A nanobody against a Nudix hydrolase domain protein

The surface covered by this binder was a patch of strands, loops and the edge of a helix on a Nudix hydrolase domain-containing protein from Candidatus Peregrinibacteria. It mixed charged side chains with prolines, a methionine and aromatic rings. Every structure and binding outcome described here was computed, and none was measured.

Target sequence: MKELYSGHGWHVTLEEAPLPNGKTKTIARVRRCDTAHVIAITERGNVLLLREYRPFFGGYIWMLPTGRVNKEPDPKTAALRELQEETGYRAEEITFLCSGNHSEGFPTMNHIFVAGKLTHDPLPQDETELIEVHECSVAEAIDKVCSESHVHMPSAYGLLRYARENGL

Starting nanobody sequence: DVQLQESGGGLVQAGGSLRLSCAASGSTRPMYIMGWWRQAPGKEREFVARINILGNAKLADSVKGRFTISIDSAENTLALQMNRLKPEDTAVYYCFAFRPDSYWGQGTQVTVSS

Residues are numbered sequentially along each chain, without an antibody numbering scheme. In the starting model, the binder's CDR1 and CDR2 loops lay across target Pro107 and Met109, with hydrogen bonds from CDR2 to target Asp34 and nearby backbone. CDR3 and the framework met the target stretch from Glu72 to Lys76. Each design was made from the running best, initially this nanobody, and its swaps were kept only if it improved on that parent.

The first variant, with binder Gly55 to Gln and Asn56 to Trp, probably bound the target far worse and was discarded. In CDR2, Gly55 had only grazed target Arg31, while Asn56 had hydrogen-bonded to the backbone of target Arg32 and rested against Pro107. The variant could not be placed reliably on the target. Tryptophan may have been too bulky to replace a small amide, or the loop may have needed the flexibility of glycine.

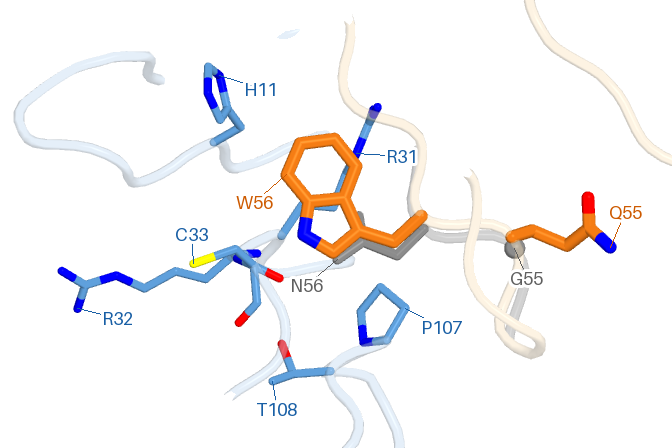
Binder Gly55 to Gln and Asn56 to Trp near target Arg31, Arg32 and Pro107, with old side chains in gray, new ones in orange and target residues in blue. Dashes in these pictures mark polar contacts in a single prediction; the text follows the consensus of the predictions, so the two can differ.

If Ile53 to Leu and Leu54 to Glu were introduced into the binder, binding was expected to weaken, so neither was kept. Both CDR2 residues had leaned on target Met109, and Leu54 had also reached Asn101 and Pro107. No dependable binding geometry emerged. Burying a carboxylate against proline and methionine is costly, which made glutamate the likelier culprit, although this design did not separate the swaps.

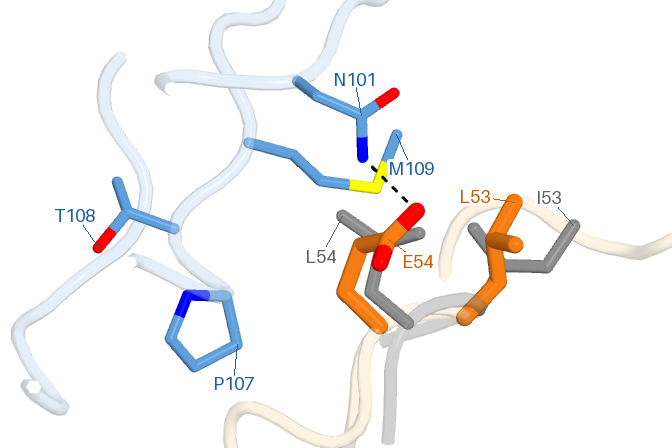
Binder Ile53 to Leu and Leu54 to Glu beside target Asn101, Pro107 and Met109.

The variant with Tyr32 to Asn and Leu54 to Arg, modelled with the target, was seemingly a far weaker binder and was dropped. The ring of Tyr32, in CDR1, had covered target Phe96, Ser99, Met109 and His111, adjoining the patch under Leu54. The new complex was too uncertain to interpret. A short amide and a charged side chain would both be poor covers for this largely nonpolar surface.

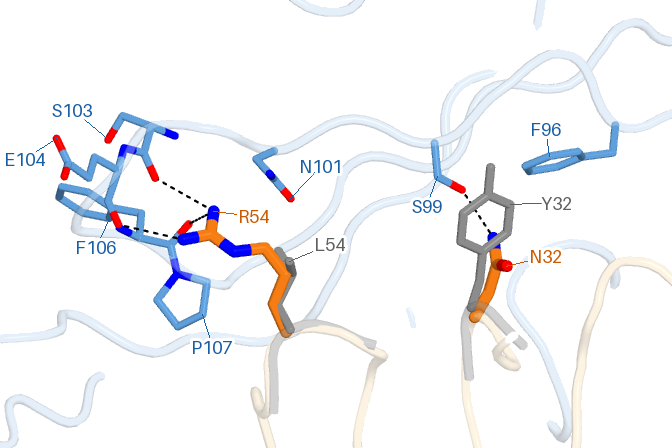
Binder Tyr32 to Asn and Leu54 to Arg, with target Phe96, Ser99, Asn101 and Pro107.

After Leu54 to Val and Asn56 to Val, the binder was predicted to hold the target far more loosely than the running best did, and the pair was set aside. Again the model settled on no convincing arrangement. Valine is shorter than leucine and may have fallen short of target Pro107 and Met109. At position 56, its side chain could not replace the hydrogen bond to the backbone of target Arg32.

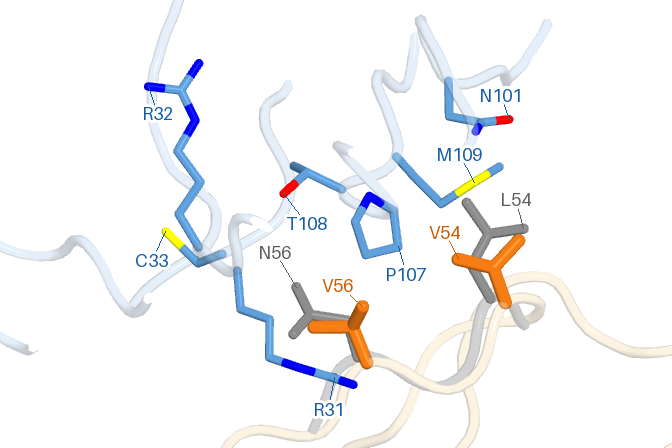
Binder Leu54 to Val and Asn56 to Val near target Arg32, Pro107 and Met109.

Introduced alone into the binder, Arg50 to Leu gave a compromised predicted affinity, leaving the starting design as the running best. Arg50, in CDR2, had lain against target Val69 and hydrogen-bonded to the backbone of Val69 and Asn70. The variant's position on the target was uncertain. Leucine has no side-chain donors, so the swap presumably released a hold on this target loop without supplying another.

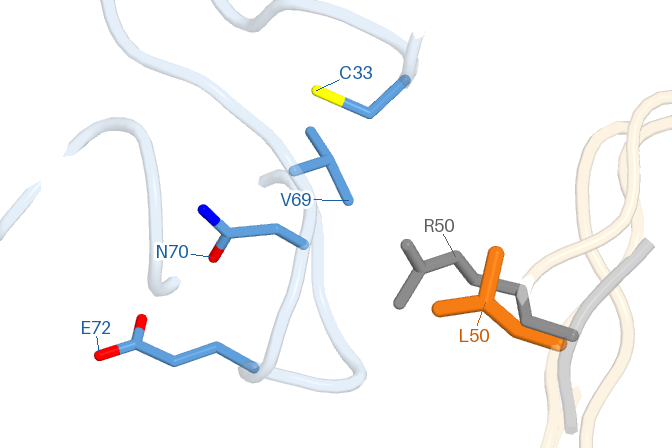
Binder Arg50 to Leu beside target Val69 and Asn70.

In the next design, Ile33 to Arg together with Arg50 to Leu raised predicted binding, and this became the running best. Ile33, in CDR1, had simply touched target Pro75. Arg33 kept that contact, reached Val69, formed a salt bridge with target Asp34 and hydrogen-bonded to the backbone of Glu72 and Pro73. Leu50 made no persistent contact, while binder Trp37 stopped touching target Glu72 and binder Asn52 no longer pressed against Asp34.

Since Leu50 alone had been unfavorable, Arg33 accounted for the difference between these two designs. It apparently held the same target loop from a new position, while also pairing with an acid. Whether it needed Arg50 removed was unknown, because it was never tried alone.

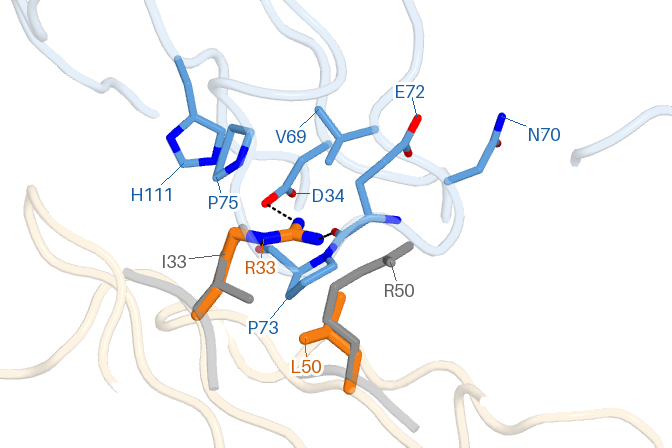
Binder Ile33 to Arg and Arg50 to Leu among target Asp34, Val69, Glu72, Pro73 and Pro75.

The Ile53 to Leu variant probably bound the target about equally well, and Ile53 stayed. Leucine only brushed target Met109, where isoleucine had sat firmly, and binder Asn56 lost a hydrogen bond to the backbone of target Pro107. Those losses evidently mattered little. This tolerance strengthened the suspicion that Glu54 had caused the earlier decline, though the parent was now different.

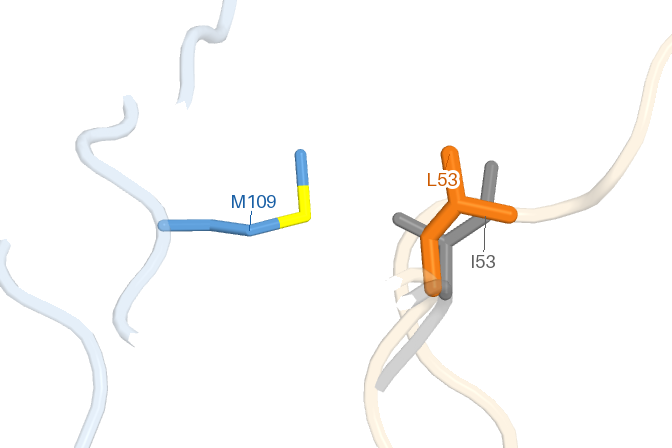
Binder Ile53 to Leu next to target Met109.

With Arg33 to Lys and Ser102 to Gly introduced, binding was expected to weaken greatly, and both were rejected. Ser102, in CDR3, had touched and hydrogen-bonded to target Asp74. No trustworthy complex was obtained. Lysine keeps the positive charge but lacks arginine's broad, flat array of donors, so it may have been unable to engage target Asp34 and the loop backbone together. Glycine also removed the side chain facing Asp74 and could have shared the blame.

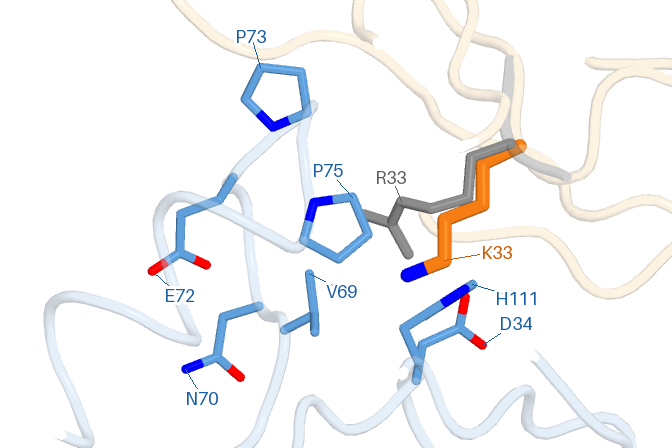
Binder Arg33 to Lys, with the variant laid onto the earlier design's pose, near target Asp34, Glu72 and Pro73.

Modelled in complex with the target, the Leu54 to Phe variant was seemingly a weaker binder, so leucine remained. The ring met the same target residues, Asn101, Pro107 and Met109, but binder Asn56 lost its hydrogen bond to the Pro107 backbone. That loss had been harmless with Leu53, so the contacts did not fully explain the result. A flat ring may simply have fitted less well than a branched chain.

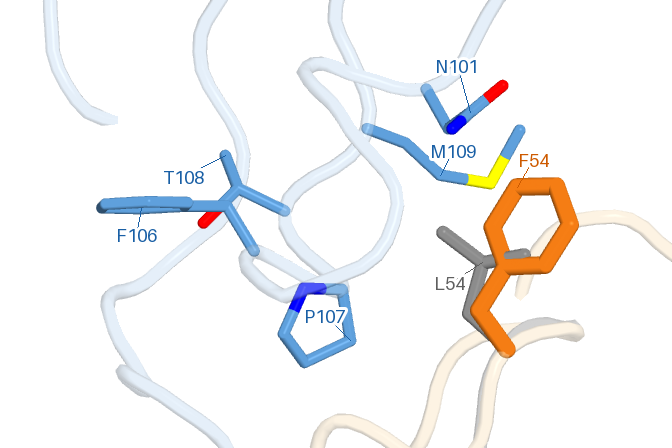
Binder Leu54 to Phe against target Asn101, Pro107 and Met109.

After Leu54 to His and Phe96 to Val, the binder's predicted hold was far looser than that of the running best, which was retained. The binder's Phe96, in CDR3, had rested on target Pro73 and Asp74. The variant found no reliable placement. Aromatic rings stack well on proline, and valine would offer much less surface, while histidine put a polar ring on the patch that leucine had covered. Either change could have been responsible.

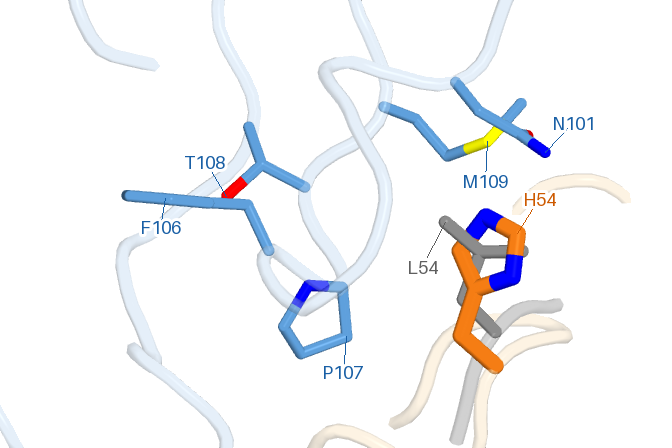
Binder Leu54 to His, with the variant laid onto the earlier design's pose, beside target Asn101, Pro107 and Met109.

Introduced together, Phe98 to Tyr and Ser102 to Asn compromised the computed affinity and were not carried forward. Binder Phe98, in CDR3, had spanned target Asp74, Pro75 and Phe96, whereas Tyr98 no longer reached the target's Phe96. Asn102 preserved serine's contacts with target Asp74, but the binder's own Phe96 lost touch with that residue. The added hydroxyl may have shifted the ring at position 98, although an effect of Asn102 could not be excluded.

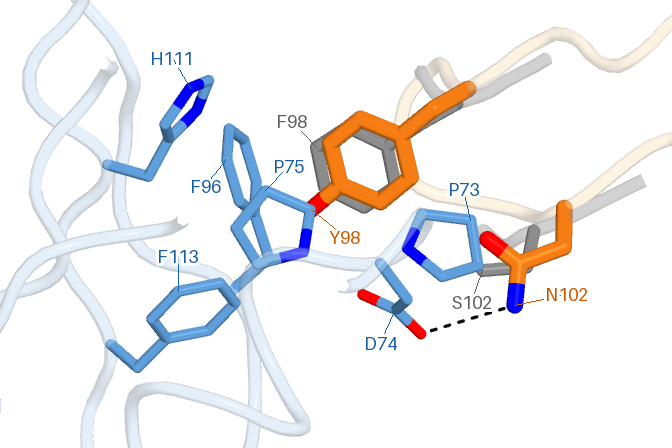
Binder Phe98 to Tyr and Ser102 to Asn, with target Asp74, Pro75 and Phe96.

Next, Tyr32 to Gly lowered predicted binding sharply and was discarded. The tyrosine had been lying across target Phe96, Ser99 and Met109, and without it the binder had no well-defined position. As a lone swap, this showed the importance of Tyr32 directly. Glycine presumably left the patch uncovered and may also have loosened CDR1 beside Arg33.

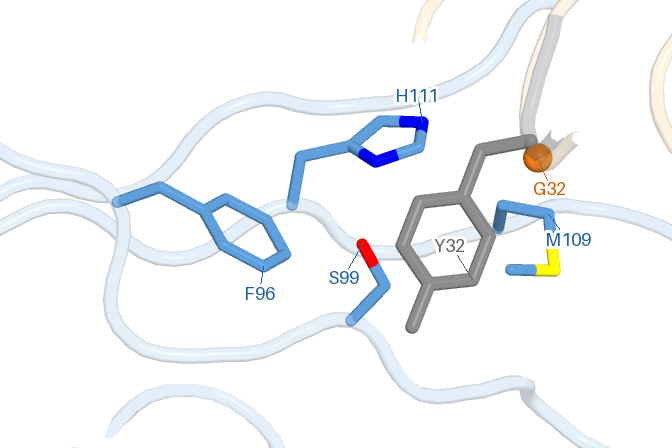
Binder Tyr32 to Gly over target Phe96, Ser99, Met109 and His111.

The variant with Tyr32 to Asn and Phe98 to Val probably bound far worse, and the running best stood. Both binder rings had converged on target Phe96, with Phe98 also covering Asp74 and Pro75. The modelled complex was unreliable once they were gone. The result fitted a need for large rings here, but revealed little about Phe98 itself, since losing Tyr32 could have been enough.

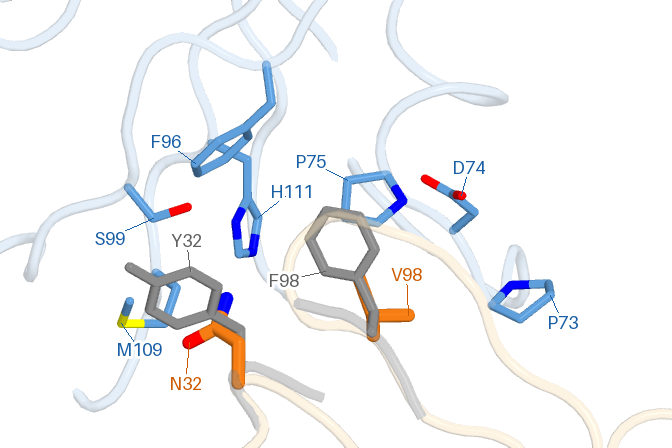
Binder Tyr32 to Asn and Phe98 to Val, with the variant laid onto the earlier design's pose, near target Pro75, Phe96 and Met109.

If Lys58 to Leu and Pro100 to Ala were introduced, binding was expected to improve, and both entered the running best. In CDR2, Lys58 had skimmed target Asn70, and Leu58 lightly met both Asn70 and Lys71. In CDR3, Ala100 touched target Phe96 as proline had. Such small contact changes did not explain the gain. Removing a positive charge near target Lys71 may have helped, as may freeing the CDR3 backbone, but neither swap was tested separately.

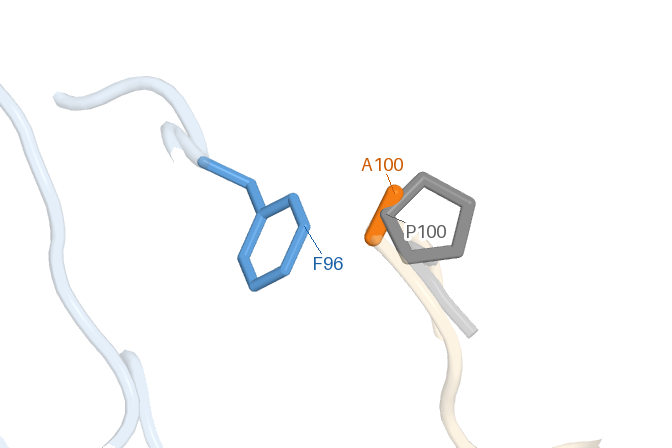
Binder Pro100 to Ala beside target Phe96.

The model of the Ile53 to Pro and Leu54 to Phe variant suggested a weaker binder, and neither swap was adopted. Pro53 still touched target Met109. Phe54 retained the contacts with target Asn101, Pro107 and Met109, and its backbone hydrogen-bonded to Arg29. Nothing in these contacts accounted for the decline, but Phe54 had already been unfavorable alone, so proline need not have been the cause.

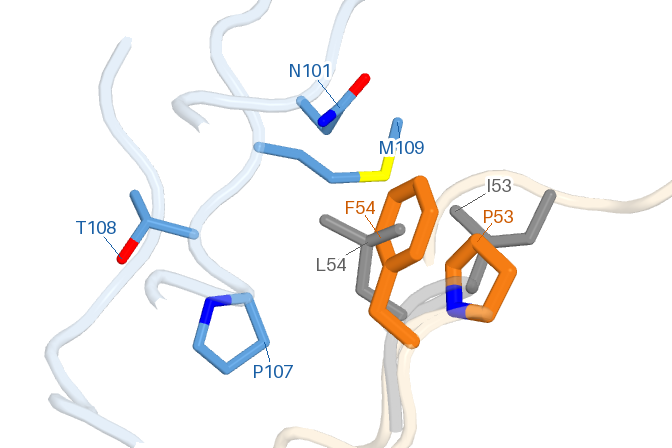
Binder Ile53 to Pro and Leu54 to Phe against target Asn101, Pro107 and Met109.

After Ser102 to Val, the binder was predicted to hold the target more tightly than the running best did, and it took that place. Valine gave up the hydrogen bond to target Asp74 but nestled against both Pro73 and Asp74. Elsewhere, binder Trp37 gained contact with target Lys71, and binder Phe98 with target His111. Binder Arg33 lost its hydrogen bond to the Pro73 backbone, and binder Phe96 its contact with Asp74. Nonpolar contact with the proline was apparently worth more than a hydrogen bond that water could readily replace.

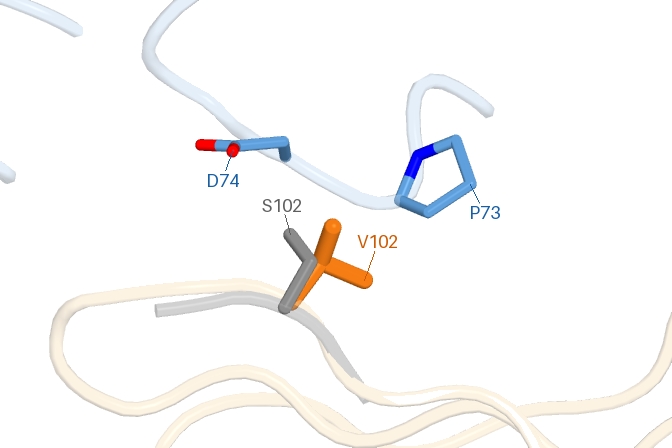
Binder Ser102 to Val beside target Pro73 and Asp74.

Introduced into the binder, Leu54 to Gly reduced the modelled affinity and was not kept. Leu54 had covered target Asn101, Pro107 and Met109, with its backbone hydrogen-bonded to Arg29. Glycine merely grazed Arg29 and Pro107. A new backbone hydrogen bond from binder Ala100 to target Lys76 evidently did not compensate. Together with the phenylalanine result, this suggested that the site needed filling by a side chain of the right size and shape.

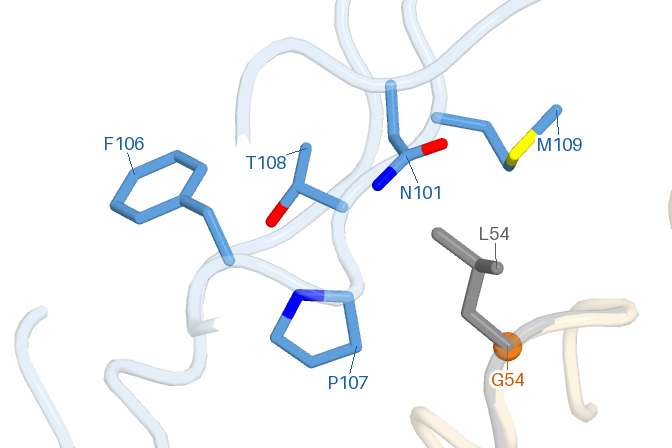
Binder Leu54 to Gly near target Asn101, Pro107 and Met109.

The best design overall therefore carried Ile33 to Arg, Arg50 to Leu, Lys58 to Leu, Pro100 to Ala and Ser102 to Val. It was predicted to bind far better than the starting nanobody, and its interface was modelled with confidence.

Final nanobody sequence: DVQLQESGGGLVQAGGSLRLSCAASGSTRPMYRMGWWRQAPGKEREFVALINILGNALLADSVKGRFTISIDSAENTLALQMNRLKPEDTAVYYCFAFRADVYWGQGTQVTVSS

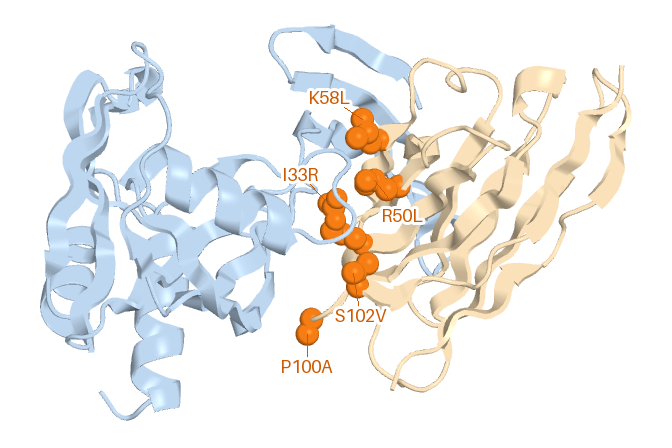
The whole final complex, with the target in pale blue, the binder in pale orange and the side chains that differ from the start as orange spheres.

Against this target, the predictions favored a polar anchor surrounded by closely fitted nonpolar side chains. The anchor was binder Arg33, which in the final model paired with target Asp34 and hydrogen-bonded to the backbone of Asn70 and Glu72. The amides of binder Asn52 and Asn56 added hydrogen bonds to target Asp34 and the backbone of Pro107 and Arg32, and binder Asp101 paired with target Lys76.

The target patch around Phe96, Pro107 and Met109 was best served by binder Tyr32, Leu54 and Phe98, with either isoleucine or leucine at position 53. Target Pro73 took the rings of binder Trp37, Phe96 and Trp104, and valine was preferred to serine at binder position 102. Binder Leu50 and Leu58 lay against target Lys71, and Ala100 against target Phe96, though each was favored only as part of a pair.

The clearest changes to avoid were stripping the ring from binder position 32, putting glycine or phenylalanine at 54, and removing Arg50 without supplying Arg33. On the less certain evidence of paired swaps, the predictions also disfavored charge at 54, lysine at 33, and replacing Asn56 or the binder's phenylalanines at 96 and 98.